# Fitting an antibody to a methionine and arginine patch on CusF

This site on CusF, a Cu(I)/Ag(I) efflux system protein from Pseudomonadaceae, mixes oily methionine and valine side chains with positively charged arginine and lysine. A binder must cover the nonpolar surface while leaving the neighbouring charges with water or a suitable partner.

Target sequence: MNLAHFALATVLLLPTAQAAETATTPAVNQQPTVQTASVTGTVQKLMPEKNRIVIAHGPVPALGWPAMTMGFKATPAQIASLAPGDRIAFEFRSTGMRSTILRIEKR

Starting antibody Fv: VH: EVQLVQSGAEVKKPGSSVKVSCKASGGTLDDSVVSWVRQAPGQGLEWMGAIDTLINTANYAQKFQGRVTITADESTSTAYMELSSLRSEDTAVYYCARLDLEDDGVHYWGQGTLVTVSS VL: NFMLTQPHSVSESPGKTVTISCTRSSGSITSNVVQWYQQRPGSAPTTVIYEVTKRPSGVPDRFSGSIDSSSNSASLTISGLKTEDEADYYCQSYLVRTLALIFGGGTKLTVL

Structure prediction before any mutation:
């Protein structure tokens, strides 16, 4: 049983003055997905020595996430502006298991 | 260099329990996710559960809910998986895997622990 | 929850290229990153691709990963096949809520 799902890699060989043939190149190598989303939550714990904030956040439908508690990477400046119990709105990027805060606002 | 070193192979009788250890050598388990994955002979990889040491919360696959307990001891940099009420179908190699803090998609794997359940 | 489906086996000759597919059953393949592991007989798995396309240090550049949202799949491509590449290969993604690792069923690569 030979199931060959060969993806056709597009090689950009001659982008120069001579027009390339009109061949349609399928998108076989898509960029890795690092997704950005926004959510609200409550600060549970600040860990400045680890550059982390533990947040109990609401659902994130864009990523298929339910409400849950997880750690987010954050800068020292972002952490310094917060206290446990603060209600926040924030934007983050995620690879799934690791998420990094991009913007944060106290509510 | 951080390595995961697991406890040695075990032979167990049905109905008993096993506790496998996974020690981080040359580092810690702080701020990490430690997963436990098993592989029965000739079979694929099966996730059992994980502990997030940052928030000290463990989650288990439904298949093992009620039989598995996953813990971590910060002072010894060691994670543990205990599986109770063992059956012959639990014969497998048990692996711990730790998510790299810098690249959360790269898992460092322990060497595996063979657990044989036989009468 | 979702499943990842891989072909049970693939084979190809030394020097050729093989692609191993990993199709997600529900939800988008782009919702979570995909990893690839190599497991030689008698050994622990080792990571060959993480975050869809990245290689850990020491993994040769003839290993590459990709994703195709139209077929809802990820792929591992190994070019310049060597006999040492003969192994089982697993794709893996996540259920973030539970920290669950979702594995494909594995693909046995034979290099003939």
């Amino acid at each position: 049983m030979n199931l060959a799902h060969f993806a056709l890699a597009t090689v950009l060989l001659l982008p120069t003055a001579q027009a390339a043939e009109t061949a349609t190149t399928p998108a076989v190598n898509q960029q890795p997905t690092v997704q950005t989303a926004s959510v609200t939550g409550t600060v549970q714990k600040l860990m400045p020595e680890k550059n982390r904030i533990v947040i109990a956040h609401g659902p994130v439908p864009a990523l298929g996430w339910p409400a849950m508690t997880m750690g987010f990477k954050a800068t020292p400046a972002q952490i310094a502006s917060l206290a446990p119990g603060d209600r926040i709105a924030f934007e983050f990027r995620s690879t799934g298991m690791r998420s990094t805060i991009l913007r944060i606002e106290k509510r | 260099e951080v390595q995961l070193v697991q406890s040695g192979a075990e032979v167990k009788k049905p109905g008993s329990s096993v506790k496998v250890s996974c020690k981080a050598s040359g580092g810690t388990l702080d701020d990490s996710v430690v997963s436990w994955v098993r592989q029965a002979p000739g079979q694929g990889l099966e996730w059992m559960g994980a502990i997030d040491t940052l928030i000290n919360t463990a989650n288990y696959a439904q298949k093992f809910q009620g039989r598995v307990t996953i813990t971590a001891d910060e002072s010894t940099s060691t994670a543990y998986m205990e599986l109770s009420s063992l059956r012959s179908e639990d014969t497998a190699v048990y692996y711990c895997a730790r998510l790299d803090l810098e690249d959360d998609g790269v898992h460092y794997w322990g060497q595996g622990t063979l657990v044989t359940v036989s009468s | 929850n979702f499943m990842l489906t891989q072909p049970h086996s693939v084979s190809e000759s030394p020097g050729k290229t093989v692609t191993i597919s990993c199709t997600r059953s529900s939800g988008s393949i782009t919702s979570n990153v995909v990893q690839w592991y190599q497991q030689r007989p008698g050994s622990a798995p080792t990571t060959v691709i993480y975050e869809v396309t990245k290689r850990p240090s020491g993994v040769p550049d003839r290993f590459s990963g990709s994703i195709d949202s139209s077929s809802n799949s990820a792929s591992l491509t190994i070019s310049g096949l060597k006999t040492e590449d003969e192994a089982d290969y697993y794709c893996q993604s996540y259920l973030v809520r539970t920290l669950a690792l979702i594995f494909g069923g594995g693909t046995k690569l034979t290099v003939l």

HC and LC mark the binder's heavy and light chains, and numbering runs sequentially along each chain rather than by an antibody scheme. Every structure and shift in binding here is a computational prediction, not an experimental observation. Each variant is compared with the baseline, the best design up to that point.

## 1. HC Leu101Trp

HC Leu101Trp, in CDR-H3, is predicted to strengthen binding. Leucine only grazes target Arg52 and Arg98, whereas tryptophan lies against both and reaches target Lys73 and Ser99. The broad indole ring probably suits these long, cationic side chains. The change joins the baseline.

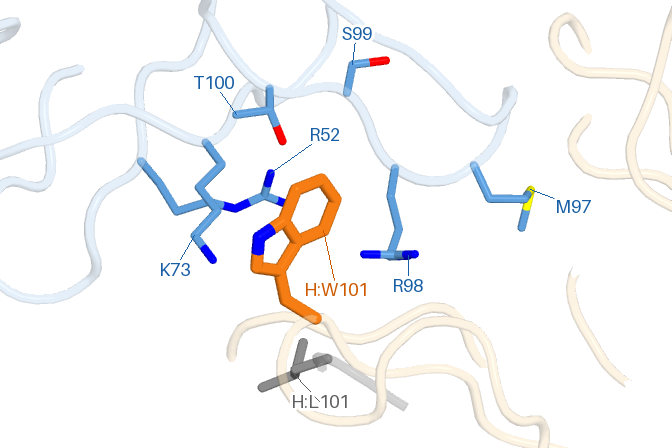
HC Leu101Trp, with the old side chain gray, the new one orange, and target residues including Arg52, Lys73, Arg98 and Ser99 blue. Only one of the repeated predictions is pictured each time, with dashes for its possible hydrogen bonds; the text goes by what most predictions agree on, which may be fewer bonds.

## 2. LC Glu51Tyr

In CDR-L2, LC Glu51Tyr underperforms in silico. Glutamate forms a salt bridge with target Arg98, while tyrosine merely brushes target Gln31 and Thr95. The binder shifts and finds other contacts, but these apparently fail to repay the lost charge pair.

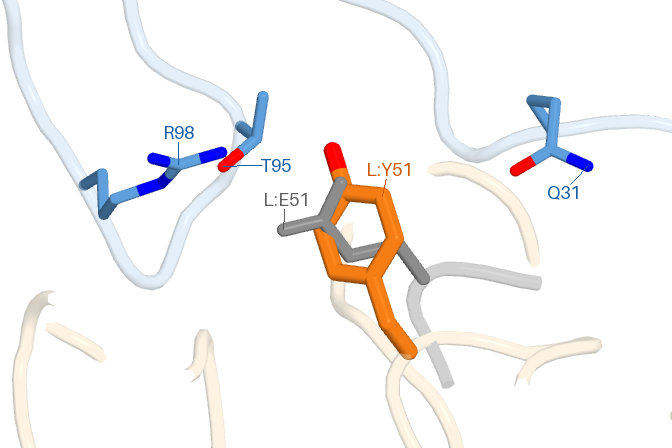
LC Glu51Tyr with target Gln31, Thr95 and Arg98.

## 3. HC Leu54Phe

HC Leu54Phe is predicted to destabilize the complex severely. This CDR-H2 leucine rests on target Met47 and Val54. Phenylalanine keeps Met47 but trades Val54 for target Lys50 and Arg52 as the binder moves, suggesting that a rigid ring fits this nonpolar spot poorly.

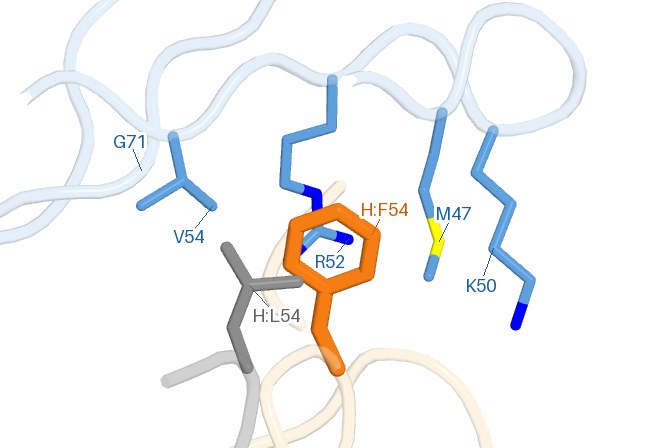
HC Leu54Phe with target Met47, Lys50, Arg52 and Val54.

## 4. HC Ile55Gln

The neighbouring change, HC Ile55Gln, is expected to give a much weaker binder. Isoleucine sits against target Val54, but glutamine only skims Val54 and Thr69. Elsewhere, HC Trp101 loses target Ser99 and LC Leu99 loses target Met97. A polar amide is probably a poor substitute for hydrocarbon here.

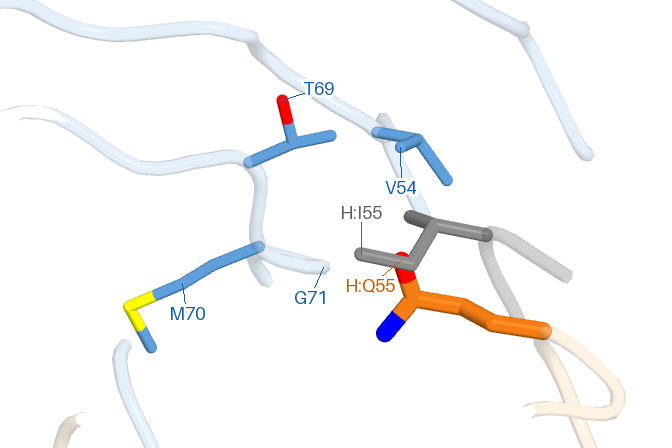
HC Ile55Gln with target Val54, Thr69 and Met70.

## 5. HC Asp104Lys

Reversing a CDR-H3 charge with HC Asp104Lys is predicted to weaken binding. Aspartate forms a salt bridge with target Arg98, which lysine hardly contacts. Replacing attraction with a like charge is the likely cost, and HC Trp101 also loses target Lys73 and Ser99.

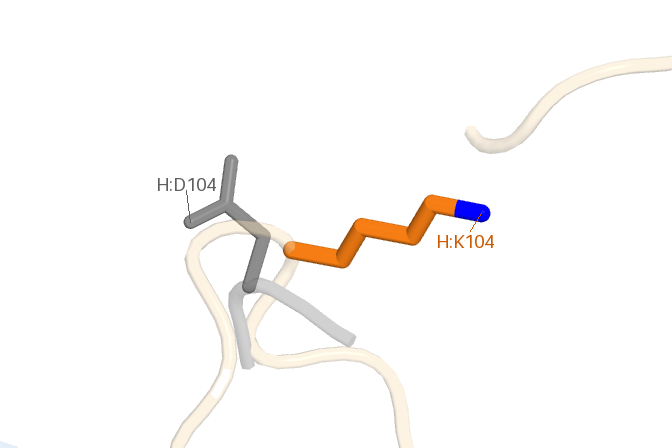
HC Asp104Lys, with the old binder superimposed on the new pose.

## 6. LC Tyr94Asp

LC Tyr94Asp, in CDR-L3, outperforms the baseline in silico and is carried forward. Both residues lie against target Met97, so that contact does not explain the gain. Among other rearrangements, HC Asp103 pairs with target Lys73 as HC Trp101 leaves it, and HC Ile55 meets target Thr69. A smaller, polar residue may let the loops settle differently.

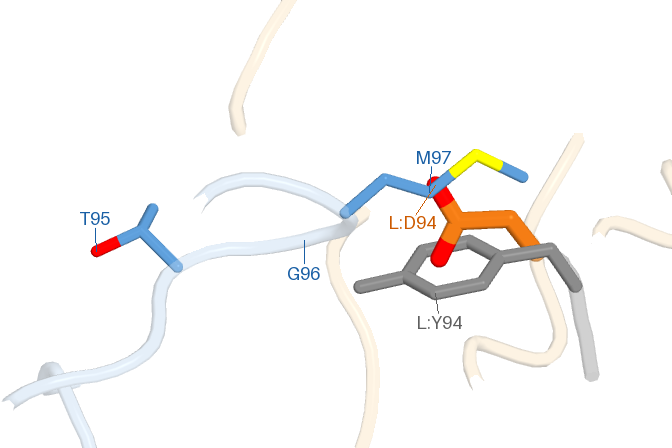
LC Tyr94Asp with target Thr95, Gly96 and Met97.

## 7. HC Asp31Trp

HC Asp31Trp, in CDR-H1, is predicted to weaken binding greatly. Aspartate both rests against target Arg52 and forms a salt bridge with it. Tryptophan preserves only the packing, which suggests that the negative charge is what matters here.

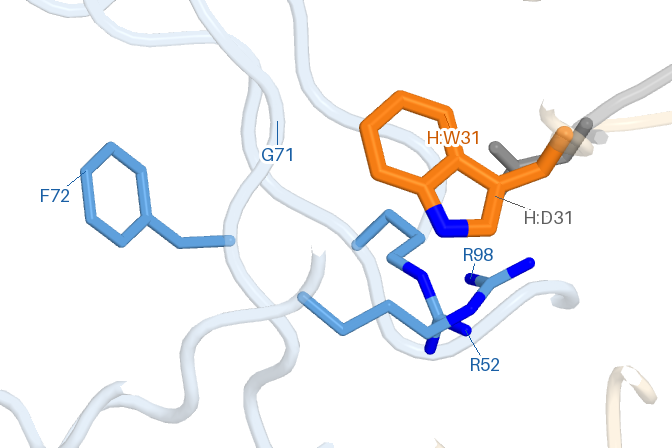
HC Asp31Trp with target Arg52, Gly71, Phe72 and Arg98, the old binder overlaid on the new pose.

## 8. HC Ile55Val

Predicted binding is essentially unchanged by HC Ile55Val, so isoleucine stays. In this baseline isoleucine contacts target Thr69, while valine contacts target Val54. Set beside the glutamine variant, this suggests that branched, nonpolar character matters more than exact size.

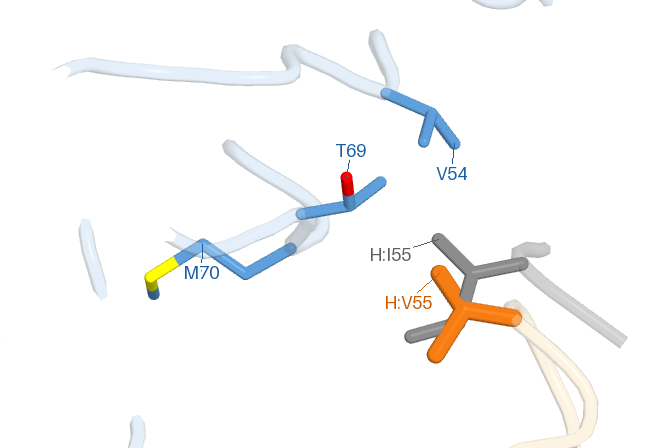
HC Ile55Val with target Val54, Thr69 and Met70.

## 9. HC Asp103Glu

HC Asp103Glu, in CDR-H3, performs on a par with the baseline in silico and is not kept. The binder shifts, and the salt bridge to target Lys73 gives way to no lasting contact. That bridge therefore seems to contribute little, making it a doubtful explanation for the gain from LC Tyr94Asp.

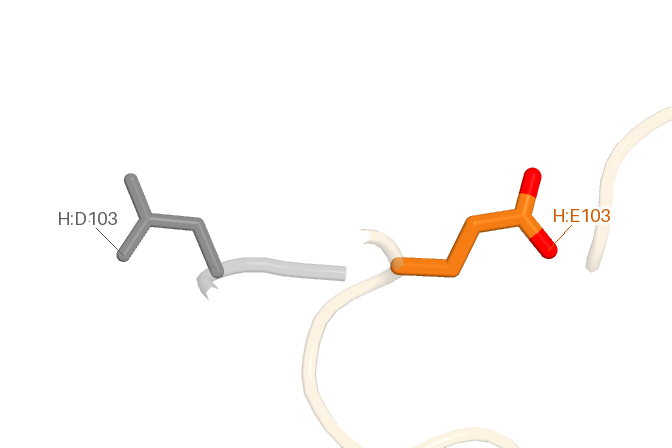
HC Asp103Glu, with the old binder superimposed on the new pose.

## 10. LC Thr30Gln

LC Thr30Gln, in CDR-L1, leaves predicted stability about the same and is set aside. Threonine grazes target Gln30, whereas glutamine makes a hydrogen bond to target Thr33. That bond joins the backbones and does not use the new side chain. The bridge from HC Asp103 to target Lys73 is also lost.

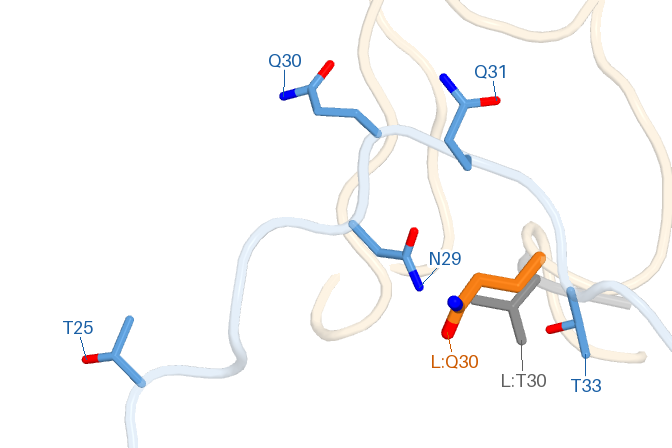
LC Thr30Gln with target Asn29, Gln30, Gln31 and Thr33.

## 11. HC His107Tyr

HC His107Tyr is predicted to stabilize the complex and enters the baseline. This CDR-H3 histidine has no persistent target contact, and tyrosine just reaches target Met97, while HC Asp103 loses its bridge to target Lys73. These contacts do not readily explain the gain; tyrosine may help support the loop.

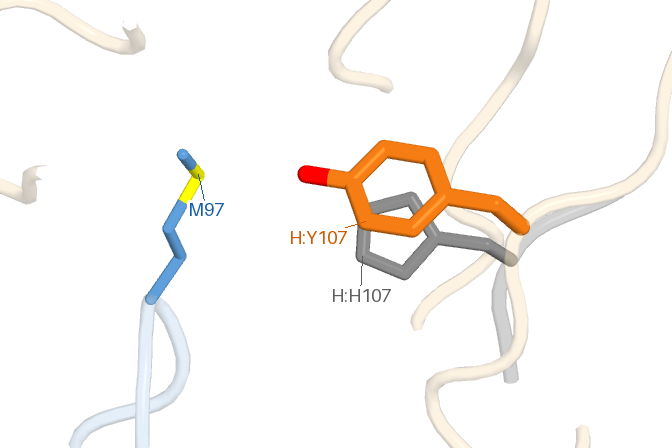
HC His107Tyr with target Met97.

## 12. HC Asp100Ser

The HC Asp100Ser variant is expected to bind about as well as the baseline, which stands. Neither residue at this CDR-H3 position steadily engages the target. The binder shifts and HC Trp101 exchanges target Met97 for Lys73 and Ser99, apparently with little net effect.

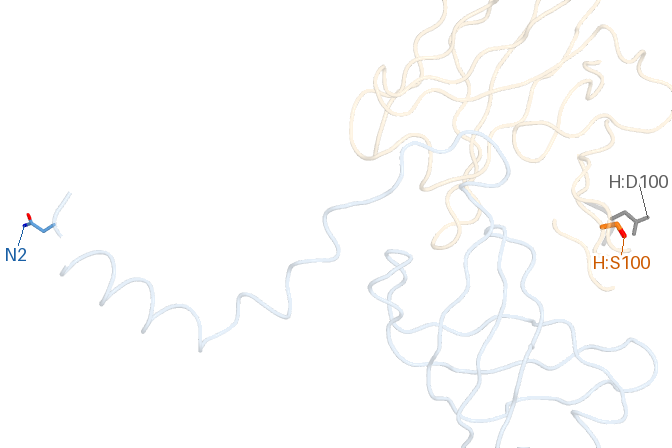
HC Asp100Ser with target Asn2.

## 13. LC Thr30Gln

Repeated with HC Tyr107 in place, LC Thr30Gln again makes little difference in silico. Threonine lightly touches target Pro32 and Thr33, and glutamine adds only a glancing contact with target Gln30. The position appears peripheral, and threonine remains.

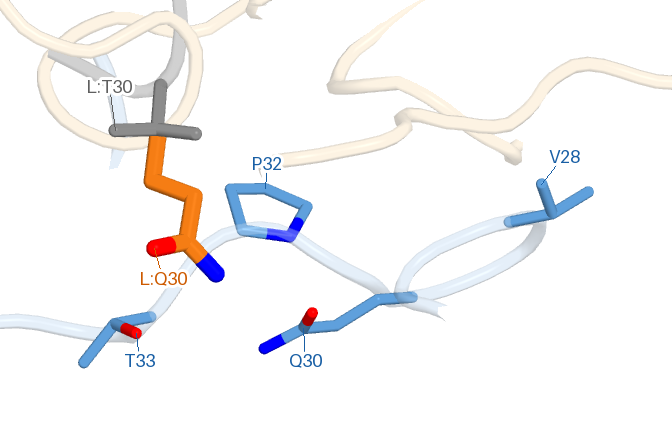
LC Thr30Gln with target Val28, Gln30, Pro32 and Thr33.

## 14. HC Glu102His

HC Glu102His is predicted to leave binding much as it is, and is not adopted. Although the binder moves, neither residue holds a target contact, which may explain why this CDR-H3 charge is dispensable.

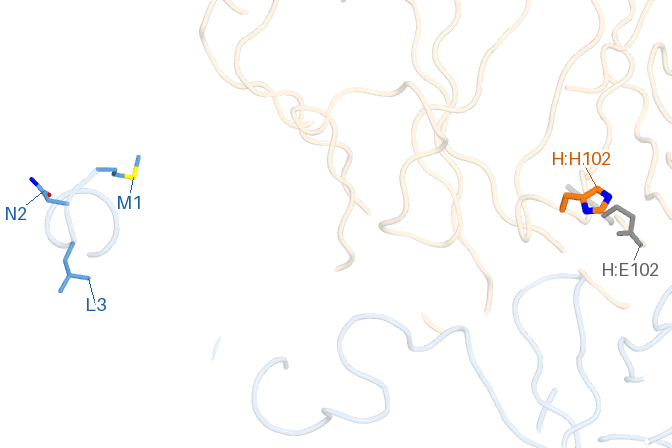
HC Glu102His with target Met1, Asn2 and Leu3.

## 15. LC Asp94Ile

LC Asp94Ile underperforms by a wide margin in silico. Isoleucine still contacts target Met97, but the binder shifts, LC Val96 loses that methionine, and HC Asp31 loses its packing against target Arg52. Since aspartate outperforms both tyrosine and isoleucine, a small polar residue probably suits this loop better than a bulky or branched hydrophobic one.

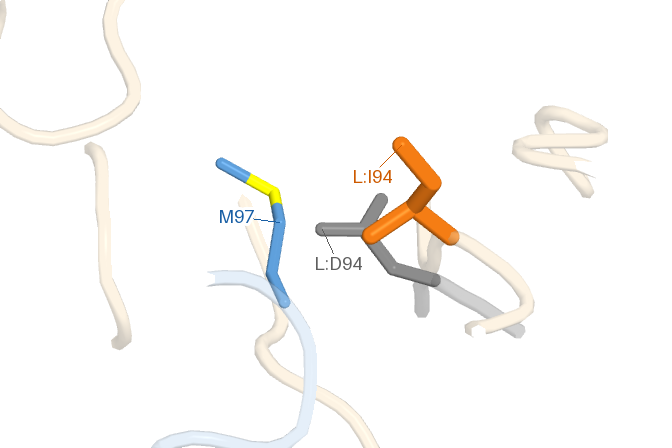
LC Asp94Ile with target Met97.

## 16. LC Arg97Ile

With LC Arg97Ile, in CDR-L3, predicted binding stays about level, and the baseline keeps arginine. Arginine lies against target Pro66, and isoleucine covers both Pro66 and Trp65. Either side chain seems to supply enough hydrocarbon, with no evident need for a charge.

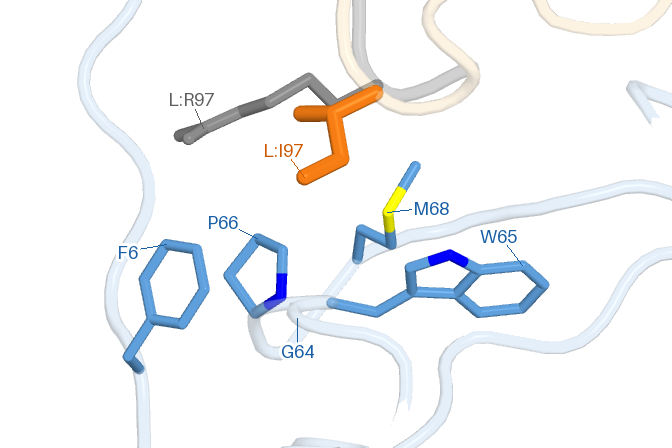
LC Arg97Ile with target Trp65, Pro66 and Met68.

## The resulting design

The best design carries HC Leu101Trp/His107Tyr and LC Tyr94Asp. It is expected to be a much stronger binder than the start, and its interface is modelled with confidence.

Final sequence: VH: EVQLVQSGAEVKKPGSSVKVSCKASGGTLDDSVVSWVRQAPGQGLEWMGAIDTLINTANYAQKFQGRVTITADESTSTAYMELSSLRSEDTAVYYCARLDWEDDGVYYWGQGTLVTVSS VL: NFMLTQPHSVSESPGKTVTISCTRSSGSITSNVVQWYQQRPGSAPTTVIYEVTKRPSGVPDRFSGSIDSSSNSASLTISGLKTEDEADYYCQSDLVRTLALIFGGGTKLTVL

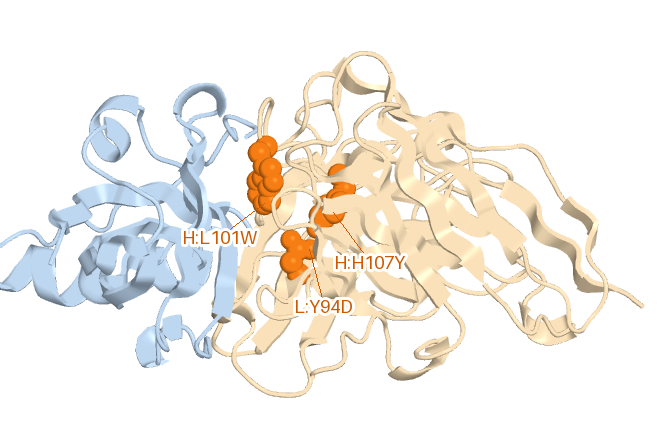
The final complex, with the target pale blue, the binder pale orange, and side chains that differ from the start as orange spheres.

## What CusF asks of a binder

The predictions favor acidic residues facing the target's arginines: HC Asp31 at Arg52, and LC Glu51 at Arg98. They also prefer aspartate to lysine at HC 104, although its bridge to target Arg98 is not among the final contacts. HC Asp30 pairs with target Lys50, but no variant tests it.

For packing, they favor a broad aromatic at HC 101, against target Met97 and Arg98, and branched aliphatic residues at HC 54 and 55, over the patch formed by target Met47 and Val54. Target Met97 is also surrounded by HC Leu99, LC Val96 and LC Leu99, all untested. Near that methionine, aspartate is preferred at LC 94 and tyrosine at HC 107, for reasons the contacts leave unclear.

The changes tried at HC 100, 102 and 103 and at LC 30 and 97 matter little. The predictions argue against replacing the arginine-facing acids with aromatic or basic residues, and against placing a ring at HC 54, a polar amide at HC 55, or a branched hydrophobic side chain at LC 94.